# Substitutions in an antibody Fv against a MerR family transcriptional regulator

Target sequence: MMEKLFYSISEVSEMFEIPAHVLRYWEKEFPFLNPKKNRVGRRIYTEKEIEIVRLIKHLLYDEGYTIDGARKKILRKRGSIQLRLDEEGVARYELKKIKEELKSILKKLEG

Starting Fv: VH: EVQLVESGGGLVQPGKSLKLSCEASGFTSNDDFAHWVRQAPGRGLESVAYIRLDSDISKYADAVKGRFTVSRDNAKNLLFLQMNILKSEDTAMYYCARGFPALDYWGQGTMVTVSS VL: DIQMTQSPSSLPASLGDRVTINCQASQDIEDYLNWYQQKPGKAPKLLIYYADNLADGVPSRFSGSGSGRDSSFTISSLESEDIGSYYCQQMLYWPVTFGPGTKLEIK

Predicted complex (target, then binder):
């Protein structure tokens, strides 16, 4: 699969199974999660923001940190944050896209 | 005024190495993407590599993967392209470009000719 | 890799003509479609970004439209300084890919 450079908030929401309003809340609570807005005002997540979302999700949901604790943890590591997608979420997202493509091809072949 | 200036091009033999530099001036931040784009004589434009200027995350076109390395020195406003194991098909004008979500700024290019 | 196509490949036109160049991507690239002008011996220059937005300092005779897979670029009234090659480019997927170009010449 070709690698996207930019993701919408709804794509990130689907990728991590985190509602978009929770992601917007995290943007407010984690100042280092600051997706750029495109020239029409829509949020753009890149590899950097996706890695940050992955870290926040892990700390809050898997390790039980409070919001404040997670923020402090990530800030201590901010100079070494590596881009990393949630592998399970990426696989699920890619499978869903393949299903949609197959359904589209089937519709074109029906006739 | 925003400027990008490439340097380091020249004539080299196949199998040799060359290091290109791109000096940036007038930029107010490093929160965009930097690219190396090449154009063989009489041909179209081809992506070579990119690097995020706020990290070391980089990507390479398949044709150069394993041979070329992109890097940066933000303190000196420099972007580099280390080109190893050069081939005749690498002959091109090499541009550095910056922008998001388009390539807003381009240098004038530096010519690399790979010939025996 | 996403394949970008352009038509026509060569476009002779007269001053004052309306000129249209078409671009097609091999898959959906949303609005991440840009247009560049390249004059002989010069670097490319951004004209249109995000499908239909004029870059700063670009004359209003230039415009773009389209989304998804199909896009077009228009010069409403051709001027002598518009001679050069025009490239569409998708920037949603790596590797970033350009169309093969359209050479615009004055008859």
């Amino acid at each position: 699969m070709m690698e996207k450079l930019f993701y919408s908030i709804s794509e990130v929401s689907e990728m991590f199974e985190i509602p978009a309003h929770v992601l917007r809340y995290w943007e407010k609570e984690f100042p280092f999660l600051n997706p750029k807005k495109n020239r029409v005002g829509r949020r753009i997540y890149t590899e950097k923001e996706i890695e940050i979302v992955r870290l926040i999700k892990h700390l809050l949901y898997d390790e039980g940190y409070t919001i404040d604790g997670a923020r402090k943890k990530i800030l201590r590591k901010r100079g070494s944050i590596q881009l990393r997608l949630d592998e399970e979420g990426v696989a699920r997202y890619e499978l869903k896209k393949i299903k949609e493509e197959l359904k589209s091809i089937l519709k074109k072949l029906e006739g | 005024e925003v400027q990008l200036v490439e340097s380091g091009g020249g004539l080299v033999q196949p199998g040799k190495s060359l290091k290109l530099s791109c000096e940036a001036s007038g930029f107010t931040s490093n929160d965009d993407f930097a690219h190396w784009v090449r154009q063989a004589p009489g041909r179209g434009l081809e992506s070579v590599a990119y690097i995020r200027l706020d990290s070391d995350i980089s990507k390479y076109a398949d044709a150069v993967k394993g041979r070329f390395t992109v890097s940066r020195d933000n303190a000196k406003n420099l972007l580099f392209l280390q080109m190893n194991i050069l081939k005749s098909e690498d002959t091109a004008m090499y541009y550095c470009a910056r922008g998001f979500p388009a390539l807003d700024y381009w240098g004038q290019g530096t010519m690399v000719t790979v010939s025996s | 890799d996403i394949q970008m196509t352009q038509s026509p490949s060569s476009l002779p036109a007269s001053l004052g003509d309306r000129v249209t160049i078409n671009c097609q991507a091999s898959q959906d690239i949303e609005d991440y479609l840009n247009w560049y002008q390249q004059k002989p011996g010069k670097a490319p220059k951004l004209l249109i970004y995000y499908a239909d937005n004029l870059a700063d300092g670009v004359p209003s005779r230039f415009s773009g439209s389209g989304s998804g897979r199909d896009s077009s670029f228009t010069i409403s009234s051709l001027e002598s300084e518009d001679i050069g090659s025009y490239y569409c480019q998708q920037m949603l997927y790596w590797p970033v890919t350009f169309g093969p170009g359209t050479k615009l010449e004055i008859k």

The site on the MerR regulator comprised its N-terminal loop (Met2 to Phe6), loop residues from Lys36 to Thr46, and helical Glu11, Glu47 and Lys48. It mixed hydrophobic side chains (Leu5, Phe6, Ile44) with basic ones (Lys4, Lys36, Arg39, Lys48).

All structures and effects on binding described here were predicted by computation, not measured in a laboratory. Numbering is sequential along each chain.

## Heavy-chain Asp31Asn + Phe33Ala + Arg52Leu + light-chain Met91Phe

With these substitutions, predicted association seemed to hold, and the starting design was retained. The heavy chain gave up its Asp31 salt bridge to target Lys36, its Phe33 contact with target Phe6 and a hydrogen bond to target Thr46. Two new contacts may have compensated: light-chain Phe91 with target Phe6, and heavy-chain Asp54 with target Lys36.

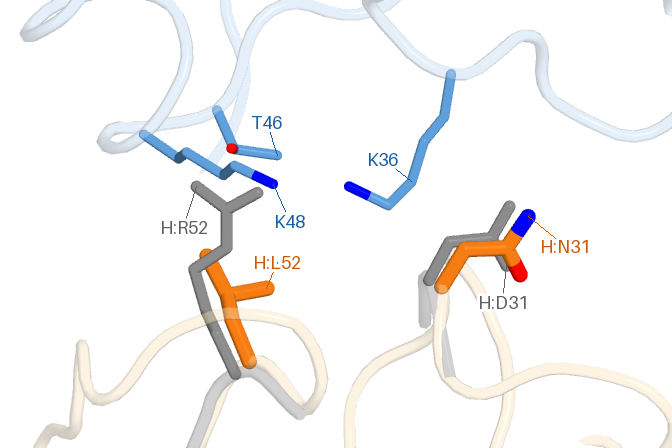
Heavy-chain Arg52Leu + Asp31Asn near target Lys36, Thr46 and Lys48, with old side chains gray, new ones orange and target residues blue. Dashes in these pictures mark polar contacts in a single prediction; a bond that most other predictions lack is treated as absent in the text.

## Heavy-chain Asp31Leu + Arg52Ser + Ile57Leu + light-chain Tyr93Pro

These substitutions sharply reduced predicted affinity, and the mutant could not be placed reliably on the target. Proline may have distorted the light-chain loop whose backbone had hydrogen-bonded to target Glu3 and Leu5, but its effect was not isolated.

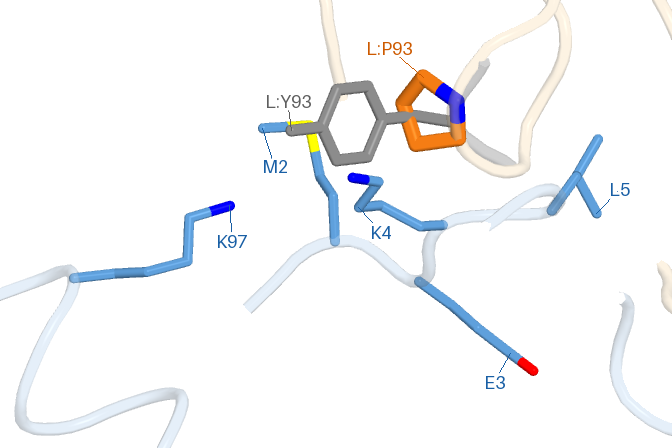
Light-chain Tyr93Pro laid onto the earlier pose, beside target Met2 to Leu5.

## Heavy-chain Phe100Leu + Asp104Tyr + light-chain Tyr49Asp + Leu92Tyr

The computed verdict on this mutant was detrimental. In CDR-H3, Leu100 still touched target Phe6 but no longer reached Lys36 or Ile44. New polar contacts, including a salt bridge from light-chain Asp49 to target Arg39, apparently did not offset the losses.

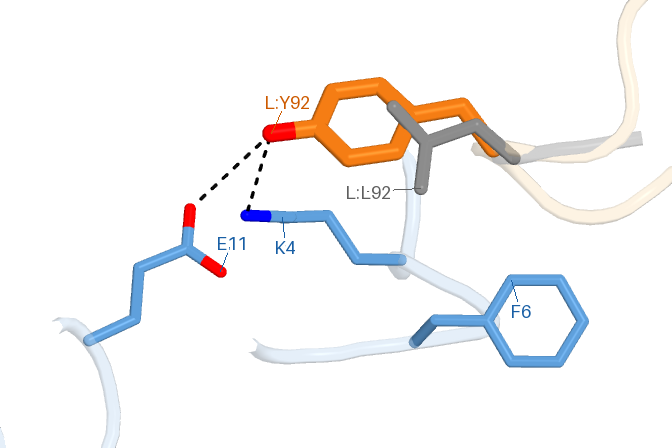
Light-chain Leu92Tyr with target Lys4, Phe6 and Glu11.

## Light-chain Tyr32Trp

Tyr32Trp left the Fv a stronger predicted binder and gave the best design so far. This CDR-L1 tyrosine had rested against target Phe6 alone. The larger indole also reached target Ile44, probably burying more hydrophobic surface.

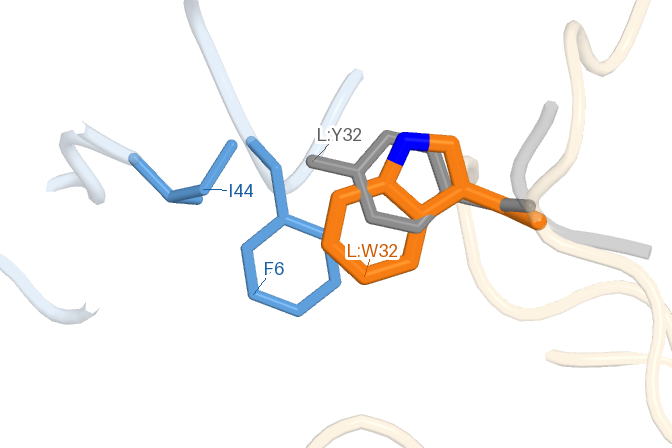
Light-chain Tyr32Trp with target Phe6 and Ile44.

## Heavy-chain Asp31Ile + Arg52Asn + light-chain Leu92Phe + Tyr93Arg

This mutant was expected to bind far more weakly than the best design so far. No dependable complex emerged to explain why. The substitutions did remove an acid paired with target Lys36 and put a positive charge where light-chain Tyr93 had met target Lys4, both plausibly unfavorable.

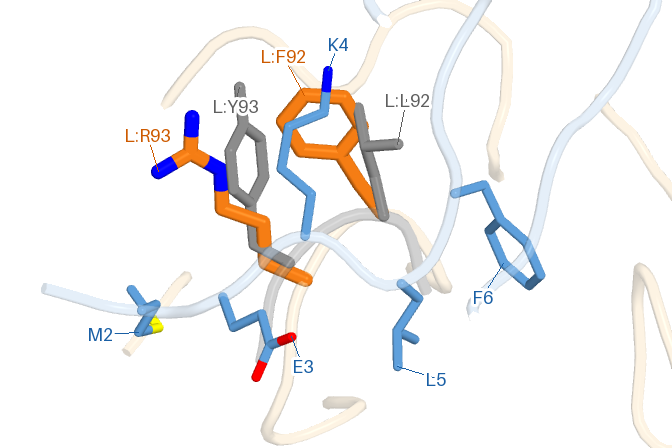
Light-chain Tyr93Arg + Leu92Phe with target Met2 to Phe6.

## Heavy-chain Phe100Trp + light-chain Glu30Asp

With this pair, modelled association seemed to deteriorate. Heavy-chain Trp100 gained target Lys37 and Asn38 but lost Phe6, while the shorter light-chain Asp30 no longer formed a salt bridge with target Lys4. Either loss could have contributed.

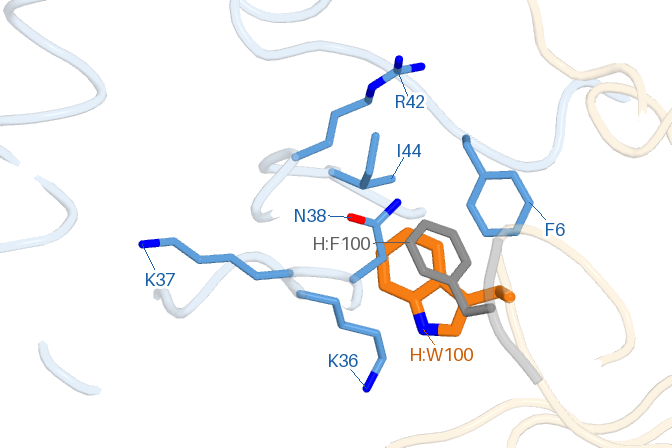
Heavy-chain Phe100Trp among target Phe6, Lys36, Lys37, Asn38 and Ile44.

## Light-chain Leu92Met

The Leu92Met substitution greatly reduced computed affinity. This CDR-L3 position kept its backbone hydrogen bond to target Leu5 but lost contact with Phe6, and the salt bridge from light-chain Glu30 to target Lys4 disappeared. Branched leucine may fit better than flexible methionine, although the contacts hardly explain so large an effect.

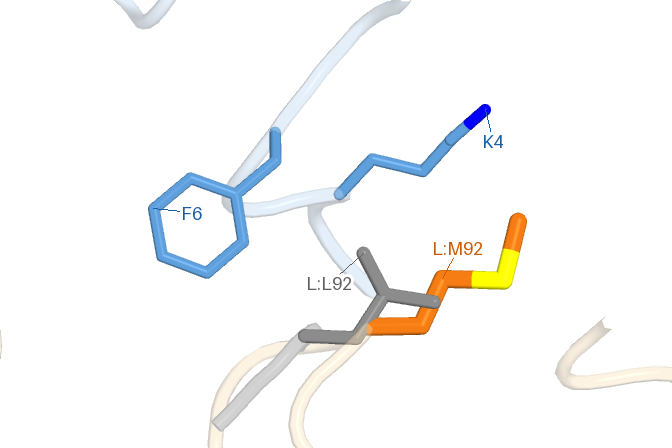
Light-chain Leu92Met with target Lys4 and Phe6.

## Heavy-chain Pro101Asn + light-chain Asn53Tyr

This pair was predicted to be beneficial, and both substitutions were carried forward. Heavy-chain Asn101 grazed target Ile44, whereas proline had made no consistent contact. In CDR-L2, Tyr53 lay against target Arg39, as asparagine had. The gain may have been indirect, since heavy-chain Phe100 now reached target Thr46 and light-chain Met91 settled against target Phe6.

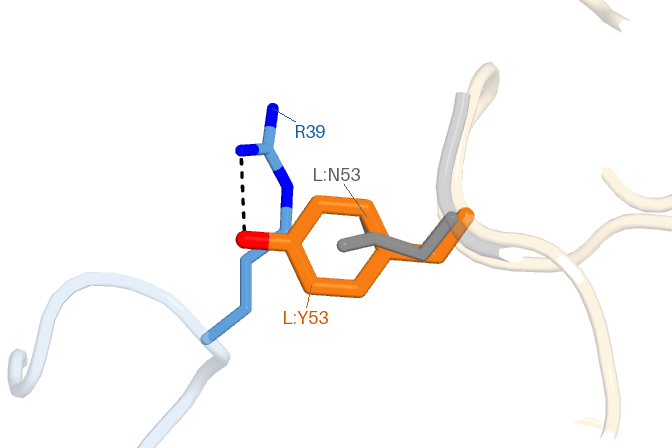
Light-chain Asn53Tyr with target Arg39.

## Heavy-chain Arg52Glu + Phe100Tyr + light-chain Trp32Tyr + Met91Leu

Binding was expected to be weaker than for the best design so far. Heavy-chain position 100 and light-chain position 32 both lost target Ile44. In CDR-H2, Glu52 removed a like-charge pairing with target Lys48, yet formed no salt bridge and forfeited the hydrogen bond to target Thr46.

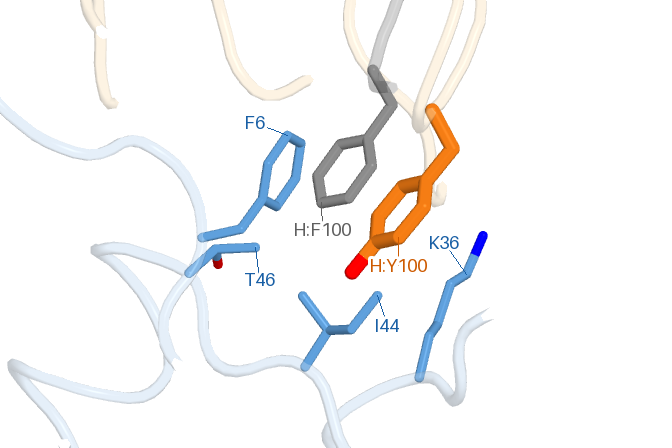
Heavy-chain Phe100Tyr with target Phe6, Lys36, Ile44 and Thr46.

## Heavy-chain Asp54Arg + Ser55Asp + light-chain Tyr50Glu + Tyr93Phe

These substitutions left the Fv a much weaker predicted binder. Charge reversal at heavy-chain position 54 traded the salt bridge to target Lys48 for others to Asp86 and Glu88, outside the original site. Light-chain Glu50 lost the hydrogen bond to target Asn38. The new charge pairs were seemingly poor replacements.

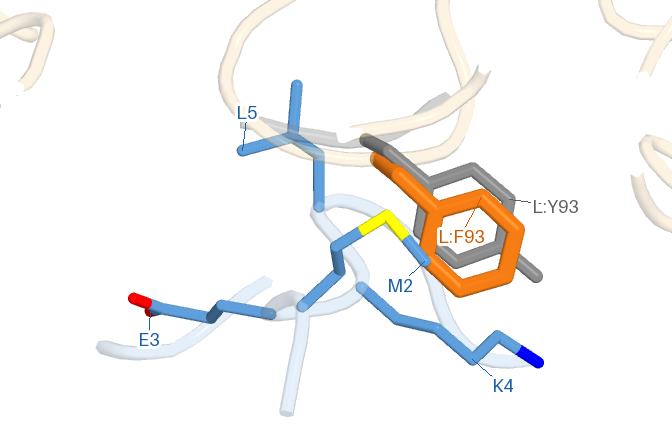
Light-chain Tyr93Phe with target Met2 to Leu5.

## Heavy-chain Phe100Leu + light-chain Tyr53Asp

With this pair, computed association seemed to deteriorate severely. Heavy-chain Leu100 kept only target Lys36, losing Phe6, Ile44 and Thr46, which suggested that leucine was too small to span this patch. Light-chain Asp53 stayed against target Arg39 without forming a salt bridge.

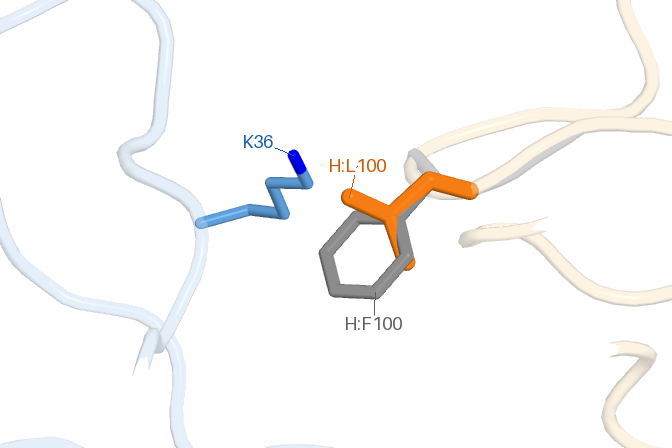
Heavy-chain Phe100Leu with target Lys36.

## Heavy-chain Thr28Arg + light-chain Tyr53Gln

These substitutions were about neutral for predicted affinity and were not kept. Heavy-chain position 28 had no stable target contact before or after. Light-chain Gln53 took over the contact with target Arg39, implying that a ring was not essential there.

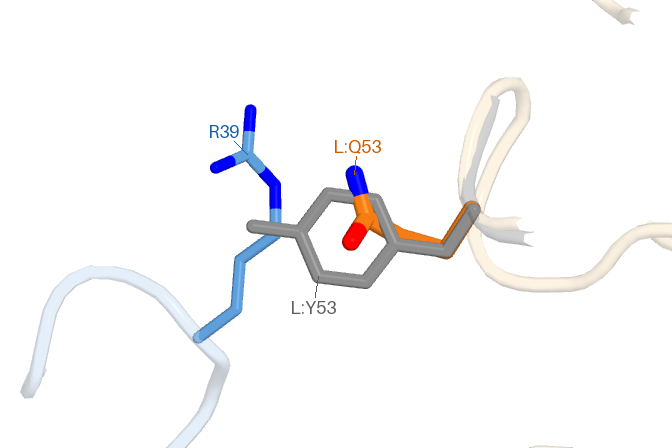
Light-chain Tyr53Gln with target Arg39.

## Heavy-chain Phe33Leu

The modelled verdict on Phe33Leu was detrimental. The CDR-H1 phenylalanine had leaned on target Phe6, and leucine made no lasting contact. Losing this aromatic pairing probably mattered because, unlike in the first mutant, no new ring arrived to replace it.

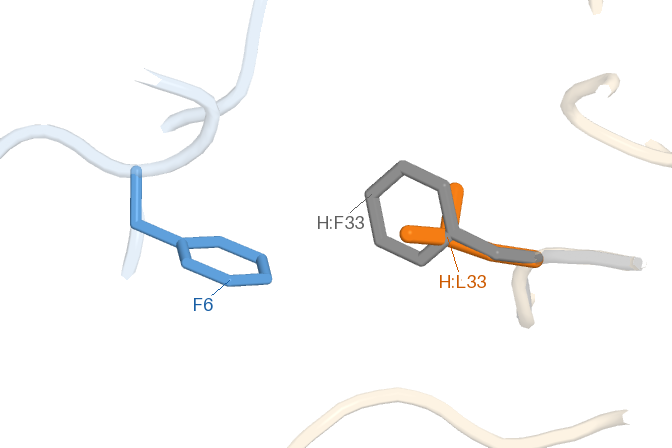
Heavy-chain Phe33Leu with target Phe6.

## Heavy-chain Arg52Ile + Phe100Trp + light-chain Trp32Tyr + Met91Ile

This combination left the Fv a stronger predicted binder and became the best design so far. The pose shifted, and heavy-chain Trp100 covered target Lys36, Ile44 and Phe6, the last of which it had missed earlier. Heavy-chain Ile52 lay against target Lys48 without arginine's like charge.

Light-chain Tyr32 lost target Ile44, and light-chain Ile91 only brushed target Leu5 and Phe6. However, heavy-chain Phe33 gained target Thr46, heavy-chain Asn101 gained target Phe6, and light-chain Val96 gained target Leu5. No single substitution could be credited.

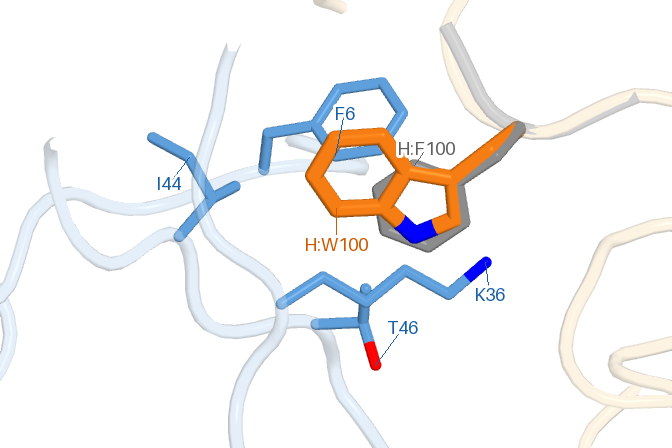
Heavy-chain Phe100Trp with target Phe6, Lys36, Ile44 and Thr46.

## Heavy-chain Phe33Ala + Trp100Tyr

This mutant was expected to bind more weakly than the best design so far. The pose moved again. Heavy-chain Ala33 lost target Phe6 and Thr46, while heavy-chain Tyr100 exchanged target Ile44 for Thr46 and a hydrogen bond to Lys48. The added polar contact apparently did not repay the lost packing.

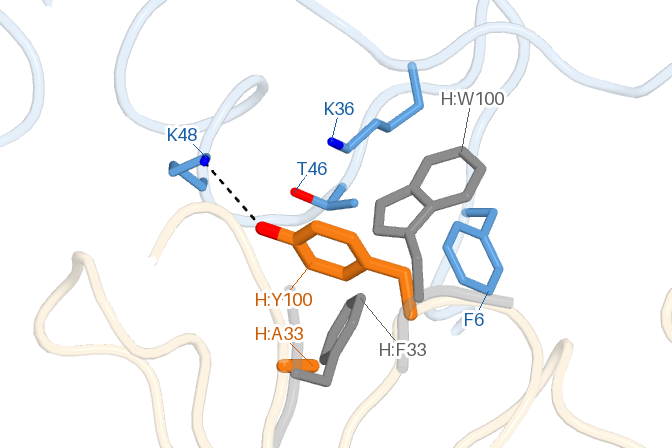
Heavy-chain Trp100Tyr + Phe33Ala with target Phe6, Lys36, Thr46 and Lys48.

## The final design

The overall best carried heavy-chain Arg52Ile + Phe100Trp + Pro101Asn and light-chain Asn53Tyr + Met91Ile, with light-chain position 32 back at tyrosine. It was predicted to bind far better than the starting design, through a confidently modelled interface.

Final Fv: VH: EVQLVESGGGLVQPGKSLKLSCEASGFTSNDDFAHWVRQAPGRGLESVAYIILDSDISKYADAVKGRFTVSRDNAKNLLFLQMNILKSEDTAMYYCARGWNALDYWGQGTMVTVSS VL: DIQMTQSPSSLPASLGDRVTINCQASQDIEDYLNWYQQKPGKAPKLLIYYADYLADGVPSRFSGSGSGRDSSFTISSLESEDIGSYYCQQILYWPVTFGPGTKLEIK

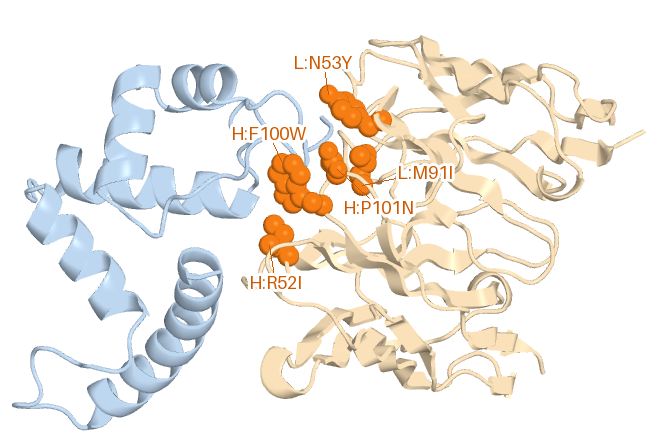
The final complex, with the target pale blue, the binder pale orange and side chains that differ from the start as orange spheres.

## What this target wants from a binder

The predictions favored aromatic cover over target Phe6 and Ile44. That meant phenylalanine at heavy-chain position 33, tyrosine or tryptophan at light-chain position 32, and phenylalanine or, with suitable neighbors, tryptophan at heavy-chain position 100. Along the target's N-terminal loop, they favored light-chain Leu92 and Tyr93, with backbone hydrogen bonds to target Glu3 and Leu5.

Around this core, the favored design paired acids with lysines: heavy-chain Asp31 with target Lys36, heavy-chain Asp54 with target Lys48, and light-chain Glu30 with target Lys4. Uncharged side chains could also serve beside basic residues, as with heavy-chain Ile52 at target Lys48 and light-chain Tyr53 at target Arg39.

The clearest substitutions to avoid were light-chain Leu92Met and heavy-chain Phe33Leu, each unfavorable alone. Every mutant that replaced light-chain Tyr93, or put leucine or tyrosine at heavy-chain position 100, also had weaker predicted binding, although these changes were tried only in combinations.